A single phenylalanine is the only aromatic side chain in this binding site, which lies on an anti-sigma factor antagonist from Cellulomonas. Around it are two acidic residues, a pair of serines and a long, mostly greasy patch of valines and leucines, with an arginine at one edge. Proteins of this family help switch on transcription by binding the anti-sigma factors that hold sigma factors back. The partner studied here was a 69-residue helical minibinder. Both the structures and the verdicts on binding described below were computed from models of the two proteins together; none of it was measured.

Target sequence: MHRTTSITVQDDGTVTTVRLSGEIDVTTRDAGRRAVAAAAAGGLPVVLDLREVEFIDSSGVAFLLQCHRACTSAGLDCRLRDVPRQAEVVLTVLGLRDVLPVVRDHASAGR
Starting binder sequence: SLERLVELEMRDPRAFYRALAEVDDPKRAMDEVIERLPPEHRAKYDALPRFLAGDREALDEVIEFLQSQ

This is the structural model for those sequences.
Amino acid sequence: MHRTTSITVQDDGTVTTVRLSGEIDVTTRDAGRRAVAAAAAGGLPVVLDLREVEFIDSSGVAFLLQCHRACTSAGLDCRLRDVPRQAEVVLTVLGLRDVLPVVRDHASAGR
Amino acid sequence: SLERLVELEMRDPRAFYRALAEVDDPKRAMDEVIERLPPEHRAKYDALPRFLAGDREALDEVIEFLQSQ
Repeated sequence: MHRTTSITVQDDGTVTTVRLSGEIDVTTRDAGRRAVAAAAAGGLPVVLDLREVEFIDSSGVAFLLQCHRACTSAGLDCRLRDVPRQAEVVLTVLGLRDVLPVVRDHASAGR
Repeated sequence: SLERLVELEMRDPRAFYRALAEVDDPKRAMDEVIERLPPEHRAKYDALPRFLAGDREALDEVIEFLQSQ
């Protein structure tokens, strides 16, 4: 069952959630660009939610890095949430796992 | 299958990342692929270690490399 490919941005007053769904590749570039701008302008911590991502390639990872770069430039926290296995492998083989931290509030209390 | 992965990396990066997800040790396989790539193709990966070592300007190169695959 294929999910519809989409990138959406929601602001609940505490966190901005960028939700990715489906196959994240070069065809999502324009939607991704708009999402980066919206998230960076929001002034809240940003969560990139990957729970519904079915596939991500290098273009999709570039989008994640663009989000991270924009958030860092704006002084905002930016973390990944619910990373599926395929995406985890891509991040790991590129050495980017530690650059794009994952939300693990209570488990990652290595505060 | 290493020779196959090297060919996929150069010809079809999407298939390459799918294939990597299926091997037992993706990171080791990735390192071996990079080592066997022709120098021109291997050079694009050079921005990654520079960025990880703190060269912030390498981030733009990493993003451009990933976008172009």

The phenylalanine is the target's Phe55. In the starting model, the binder's helix 2 covered it with Arg14 and Arg18, and Arg14 also paired with the target's Asp25. Tyr17, Leu20 and Ala21 continued along the target's Ser58, Val93 and Val89. Helix 3 added Pro26, Lys27 and Met30, and helix 4 set Leu48, Phe51 and Leu52 against the target's Gly95, Leu96 and Val99. Helix 5 brought Leu59, Asp60, Ile63 and Leu66 to the stretch from Ser58 to Arg69. This design was the first template.

The first variant carried three replacements: valine in place of Pro26 on helix 3, and serine in place of Asp60 and glutamate in place of Ile63 on helix 5. It scored far below the template, which was kept. Pro26 had rested on the target's Val89, Asp60 had formed a salt bridge with Arg69, and Ile63 had covered Leu65, Gln66 and Arg69. The model gave no reliable placement for the new side chains, so the harm could not be assigned to any one of them. Losing an ion pair and a greasy contact together may have contributed.

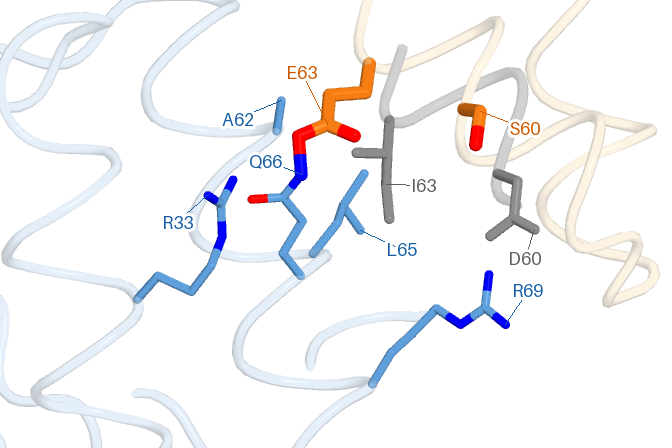
Glutamate in place of Ile63 and serine in place of Asp60, near the target's Leu65, Gln66 and Arg69; old side chains are gray, new ones orange and target residues blue. Dashes in these pictures mark polar contacts in a single prediction; the text follows the consensus of the predictions, so the two can differ.

The next variant combined valine in place of Arg18 on helix 2 with methionine in place of Val62 and aspartate in place of Gln67 on helix 5. The calculation strongly disfavored it, and the template stood. Arg18 had lain against the target's Phe55, and valine held no lasting contact there. Asp67 gained salt bridges with the target's Arg29 and Arg33, but Leu66 lost its backbone hydrogen bonds to Ser58 and Ser59. New ion pairs evidently did not rescue the set, though the three effects cannot be separated.

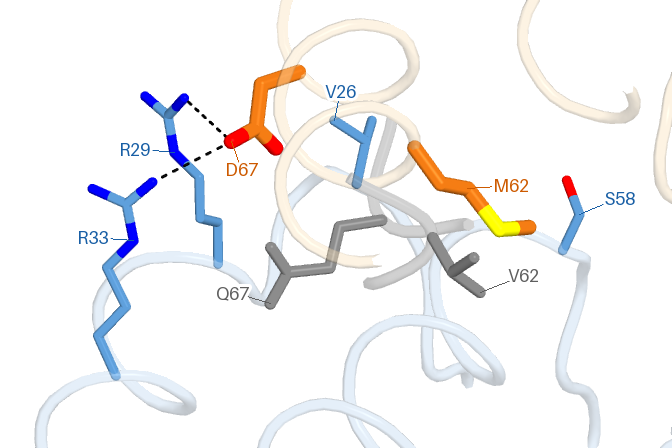
Aspartate in place of Gln67 and methionine in place of Val62, near the target's Arg29, Arg33 and Ser58, with the old binder laid onto the new pose.

Histidine in place of Tyr45, on helix 4, was tried alone. The modelled interface deteriorated greatly, and the replacement was dropped. Neither side chain held a steady contact with the target. Nearby, Phe51 lost its contact with the target's Leu96 while Leu48 gained one with Leu94. These small shifts do not explain so large a drop.

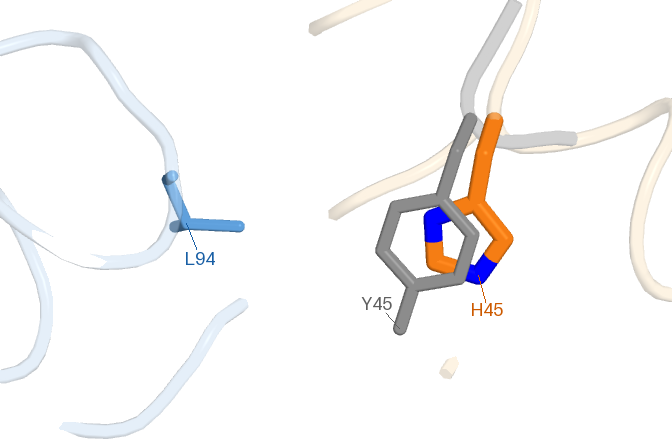
Histidine in place of Tyr45, with the target's Leu94.

Another single replacement put glutamate in place of Tyr17 on helix 2. This variant was expected to be a much weaker binder, so the template did not change. Tyr17 had lain against the target's Ser58 and Val90; Glu17 had no dependable modelled position. A likely reason is that a negative charge suits this partly greasy surface, with the target's Asp57 close by, less well than an aromatic ring.

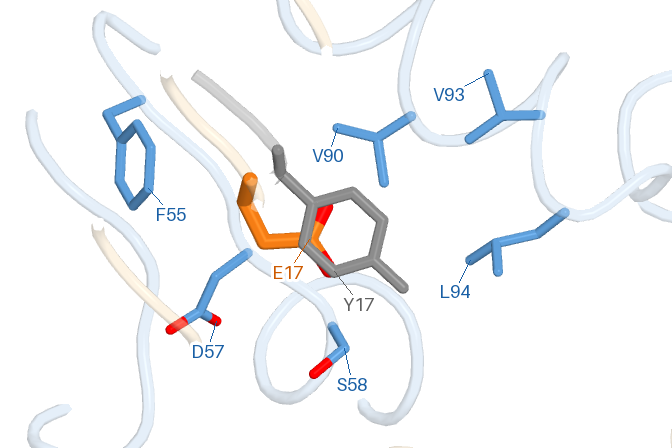
Glutamate in place of Tyr17, near the target's Phe55, Asp57, Ser58 and Val90.

On helix 5, phenylalanine was placed in position 66 instead of Leu66. It scored below the template and was not carried forward. Leu66 had nestled among the target's Ser58, Val61, Ala62 and Leu94, while its backbone bonded to Ser58 and Ser59. Phe66 kept most of the greasy contacts but lost Ala62 and the backbone bonds. The larger ring probably fitted less well in the space leucine had filled.

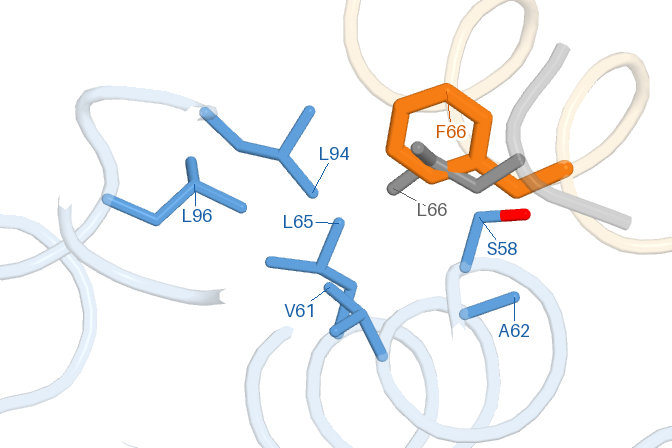
Phenylalanine in place of Leu66, among the target's Ser58, Val61, Ala62 and Leu94.

A triple variant had leucine in place of Tyr17, isoleucine in place of Tyr45 and glutamine in place of Leu66. It fell far below the template, which remained in use. The whole binder shifted in the model. Leu17 moved onto the target's Phe55 and Asp57, Gln66 only grazed Ser58, and Phe51 and Leu52 on helix 4 lost their contacts with Leu96, Val99 and Gly95. Polar glutamine was probably a poor substitute for leucine in a greasy spot, but the three replacements were not tested apart.

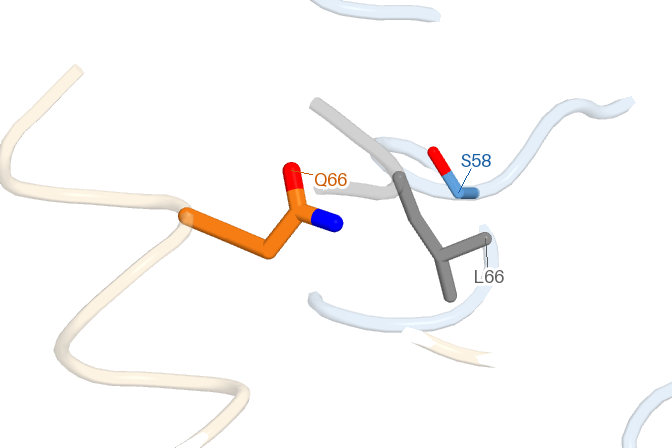
Glutamine in place of Leu66, near the target's Ser58, with the old binder laid onto the new pose.

Glutamine in place of Arg14, on helix 2, came next. The calculation put this variant level with the template, which was retained. Arg14 had made a salt bridge with the target's Asp25 and covered Phe55; Gln14 kept the cover and replaced the salt bridge with a hydrogen bond to Asp25. That preserved polar link may be why the charge was not missed.

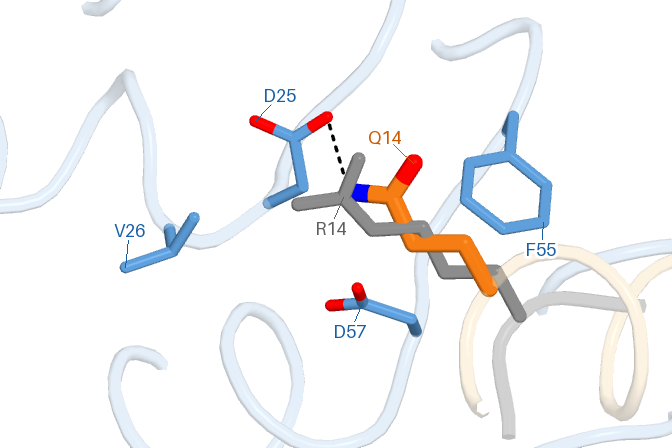
Glutamine in place of Arg14, near the target's Asp25 and Phe55.

Position 66 was then given tyrosine in place of Leu66. This variant was predicted to bind far more weakly, and leucine stayed. Tyr66 still touched the target's Ser58 and Ala62 and kept a backbone hydrogen bond to Ser59, but it lost Val61 and Leu94. Neighboring Ile63, Gln67 and Gln69 each lost a contact as well. Tyrosine's bulk and its polar hydroxyl were both probably unwelcome there.

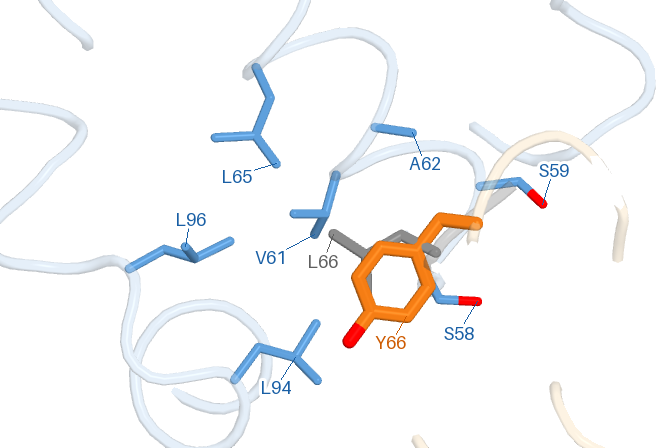
Tyrosine in place of Leu66, near the target's Ser58, Val61, Ala62 and Leu94.

Lysine in place of Ile63 put a positive charge on helix 5. The variant was disfavored by the calculation, and the template was unchanged. Ile63 had covered the target's Leu65, Gln66 and Arg69. Lys63 instead lay close to Arg69, which carries the same charge, and the binder's Asp60 lost its salt bridge with that arginine. Repulsion between like charges is a plausible cause.

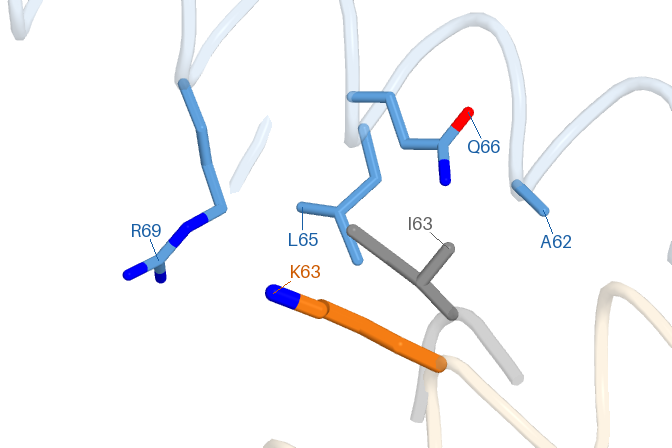
Lysine in place of Ile63, near the target's Leu65, Gln66 and Arg69.

On helix 4, phenylalanine took the place of Leu52. The modelled interface was judged worse, and the replacement was set aside. Leu52 had touched the target's Gly95; Phe52 kept that contact and added Leu96, but Leu48 lost its own hold on Leu96. The larger side chain may simply have crowded its neighbor.

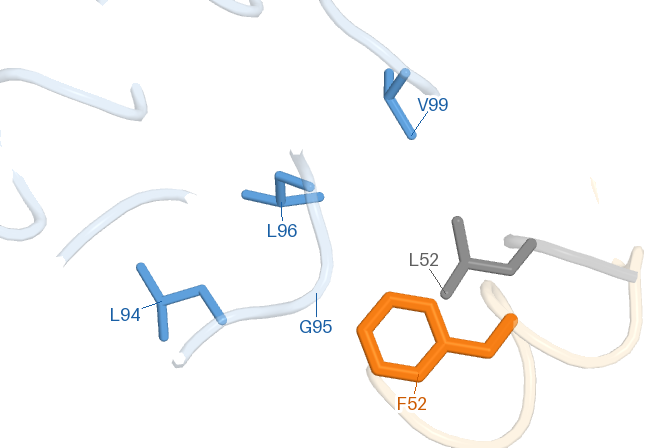
Phenylalanine in place of Leu52, near the target's Gly95, Leu96 and Val99.

A further variant joined isoleucine in place of Pro26, proline in place of Tyr45 and phenylalanine in place of Leu52. It ranked far below the template, which was kept. No trustworthy pose emerged, so its contacts say little. Proline tends to disrupt helices, and position 45 is within helix 4, so that replacement may have done harm, but no variant isolated it.

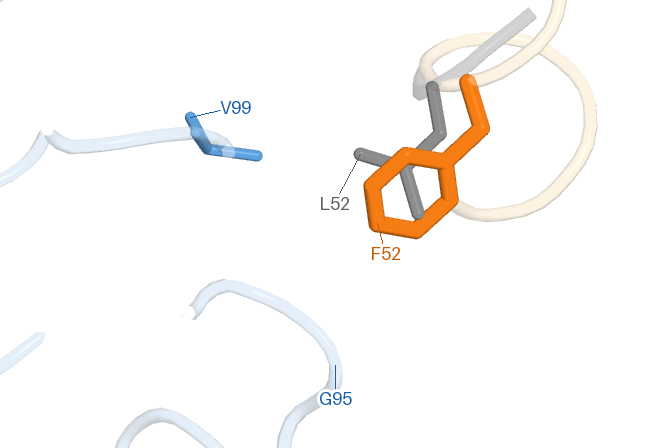
Phenylalanine in place of Leu52, near the target's Gly95 and Val99.

Isoleucine in place of Val62, a modest change on helix 5, was tested alone. The variant was expected to be a weaker binder, and valine remained. Both side chains made only marginal contact with the target's Leu65. Elsewhere, Ala21 lost its backbone hydrogen bond to Arg85 and Leu48 lost Leu96. Nothing at position 62 itself accounts for those losses.

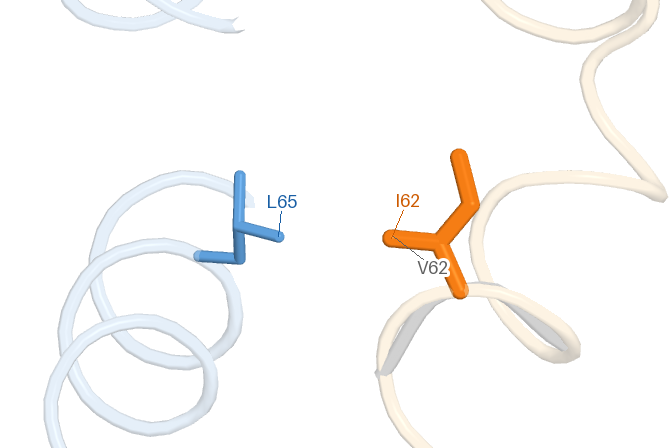
Isoleucine in place of Val62, near the target's Leu65.

Helix 2 then received isoleucine in place of Leu20. This variant scored above the template and became the new one. Leu20 had rested on the target's Val93, whereas Ile20 made only slight contact with Val89. Ala21 next door gained a contact with Gln86. The direct contacts became thinner, not richer, so they do not explain the gain.

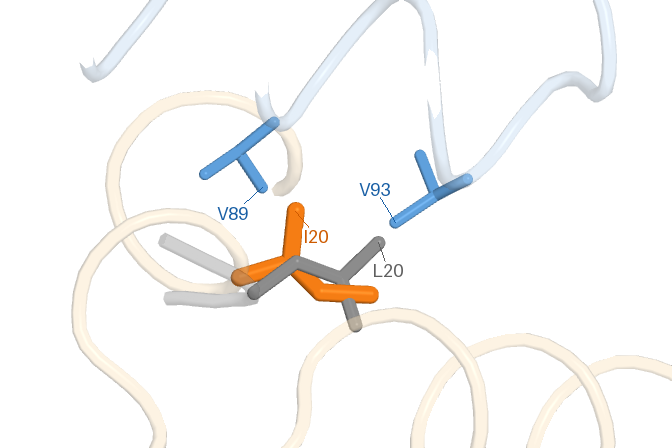
Isoleucine in place of Leu20, near the target's Val89 and Val93.

With Ile20 in place, histidine was substituted for Glu9 on helix 1. The modelled interface improved again, and this variant became the template. Neither Glu9 nor His9 held a contact with the target. The one recorded gain was a hydrogen bond from the backbone of Tyr17 to the target's Gln86, and how a change at position 9 would bring that about is unclear.

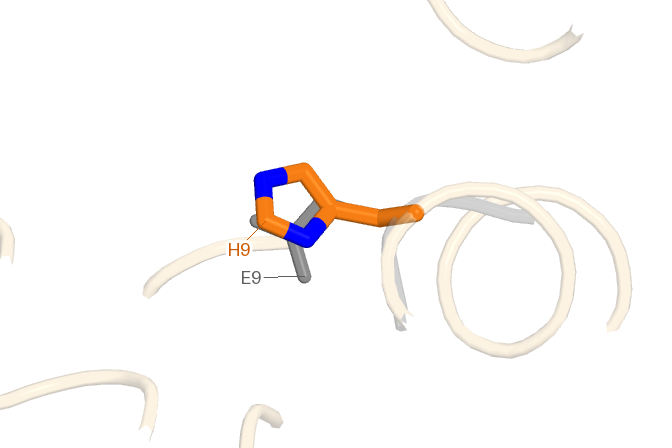
Histidine in place of Glu9, with no target residue close enough to be drawn.

Three replacements were added to that template together: glutamine in place of His41 and arginine in place of Pro49, both on helix 4, and glutamate in place of Gln67 on helix 5. The set was favored by the calculation and was carried forward whole. Positions 41 and 49 did not touch the target before or after. Gln67 had covered Ala62, with a backbone hydrogen bond to Arg29; Glu67 kept Ala62 and formed a hydrogen bond to Gln66. Leu48 also gained Leu94, while Lys27 lost Thr92. The credit cannot be divided among the three.

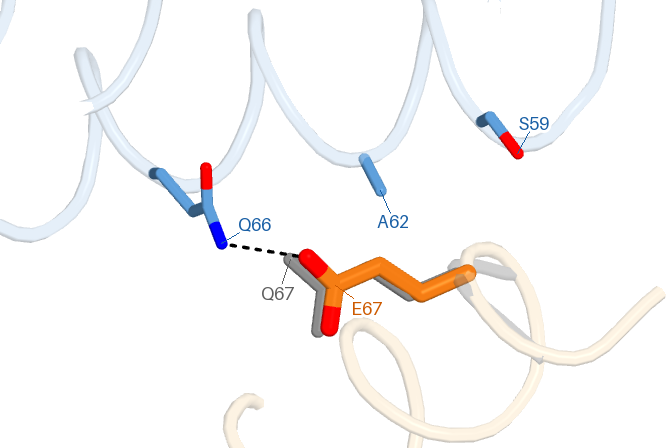
Glutamate in place of Gln67, near the target's Ser59, Ala62 and Gln66.

The updated template was next given valine in place of Pro26, serine in place of Lys27 and leucine in place of Gln69. The prediction was much poorer, so all three were discarded. Val26 still covered Val89 and even reached Val93, but Ser27 barely met Thr92 where Lys27 had lain along Val93. Leu69 lost the hydrogen bond to Ser58, and contacts from Tyr17 and Ala21 to Gln86 disappeared. Loss of lysine's long side chain and glutamine's polar group may both have mattered.

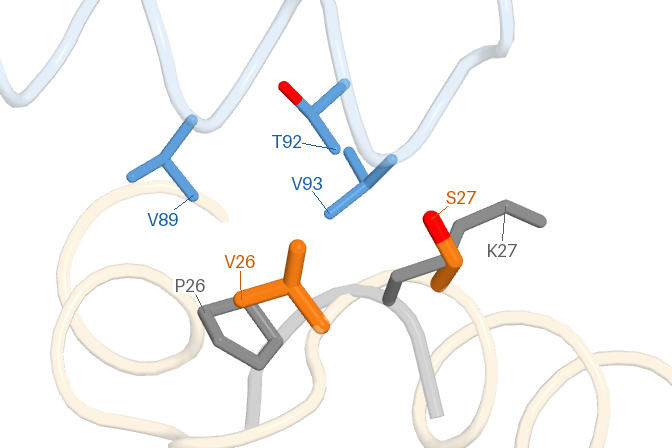
Valine in place of Pro26 and serine in place of Lys27, near the target's Val89, Thr92 and Val93.

Isoleucine in place of Leu48, on helix 4, produced no meaningful change in the ranking, and the template was retained. Leu48 had lain firmly on the target's Leu94 and Leu96; Ile48 only skimmed them, while Tyr17 picked up a contact with Leu94. That new contact may have offset the looser fit.

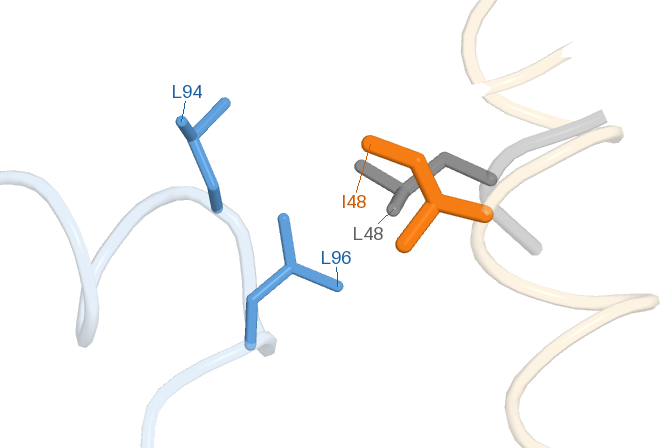
Isoleucine in place of Leu48, near the target's Leu94 and Leu96.

Threonine in place of Ala21, on helix 2, also scored about level with the template, and alanine was kept. Thr21 held the same backbone hydrogen bond to Arg85 and the same contacts with Gln86 and Val89. Tyr17 lost its backbone hydrogen bond to Gln86. The small added side chain was apparently tolerated.

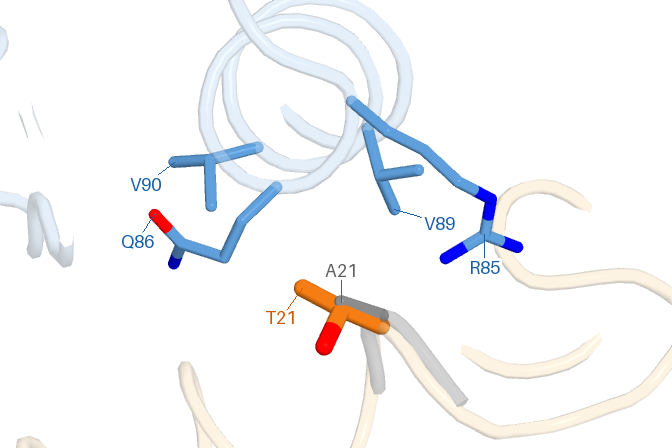
Threonine in place of Ala21, near the target's Arg85, Gln86 and Val89.

The best design overall was therefore the template carrying His9, Ile20, Gln41, Arg49 and Glu67, predicted to be a far stronger binder than the starting design.

Final binder sequence: SLERLVELHMRDPRAFYRAIAEVDDPKRAMDEVIERLPPEQRAKYDALRRFLAGDREALDEVIEFLESQ

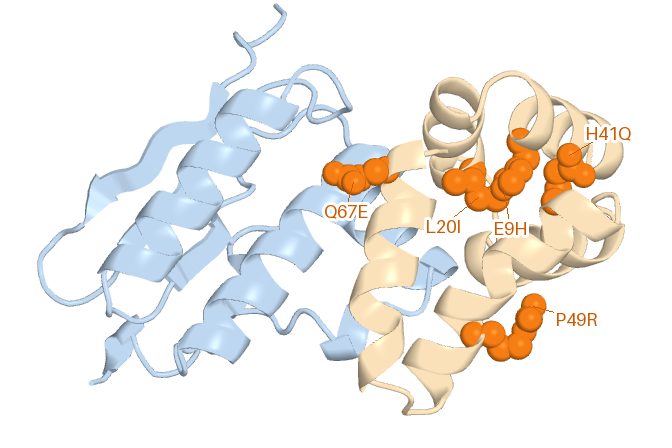
The whole final complex, with the target pale blue, the binder pale orange and the side chains that differ from the start shown as orange spheres.

For this target, the predictions favor a binder that keeps a greasy core and places its polar groups at particular points around it. Position 66 carries the clearest lesson: leucine fits among the target's Ser58, Val61, Ala62 and Leu94, while phenylalanine was worse and tyrosine far worse, each tested alone. Glutamine there also failed, but in company. Position 17 favors tyrosine; glutamate alone was heavily penalized, and leucine appeared only in a failed set.

Position 63 wants an uncharged, greasy side chain over Leu65 and beside Arg69. Lysine alone was worse, and glutamate was part of a failed set. Asp60 is a sensible partner for Arg69, though its removal was never tested alone. At position 52, leucine is preferred to phenylalanine. Near Asp25, position 14 can be arginine or glutamine, so a polar link seems to matter more than a full charge. Positions 21 and 48 tolerated small changes in shape.

Pro26, Lys27 and Gln69 are best left alone for now, since every set that altered them failed, though none was tested singly. Tyr45 and Val62 also deserve caution: they have little or no contact with the target, yet single replacements there were costly. Conversely, isoleucine at 20 and histidine at 9 helped without adding direct contacts of their own, so counting contacts is not enough to judge a change. Glutamate at 67 came with a favorable set and aspartate with a poor one, which leaves the preference at that position suggestive, not settled.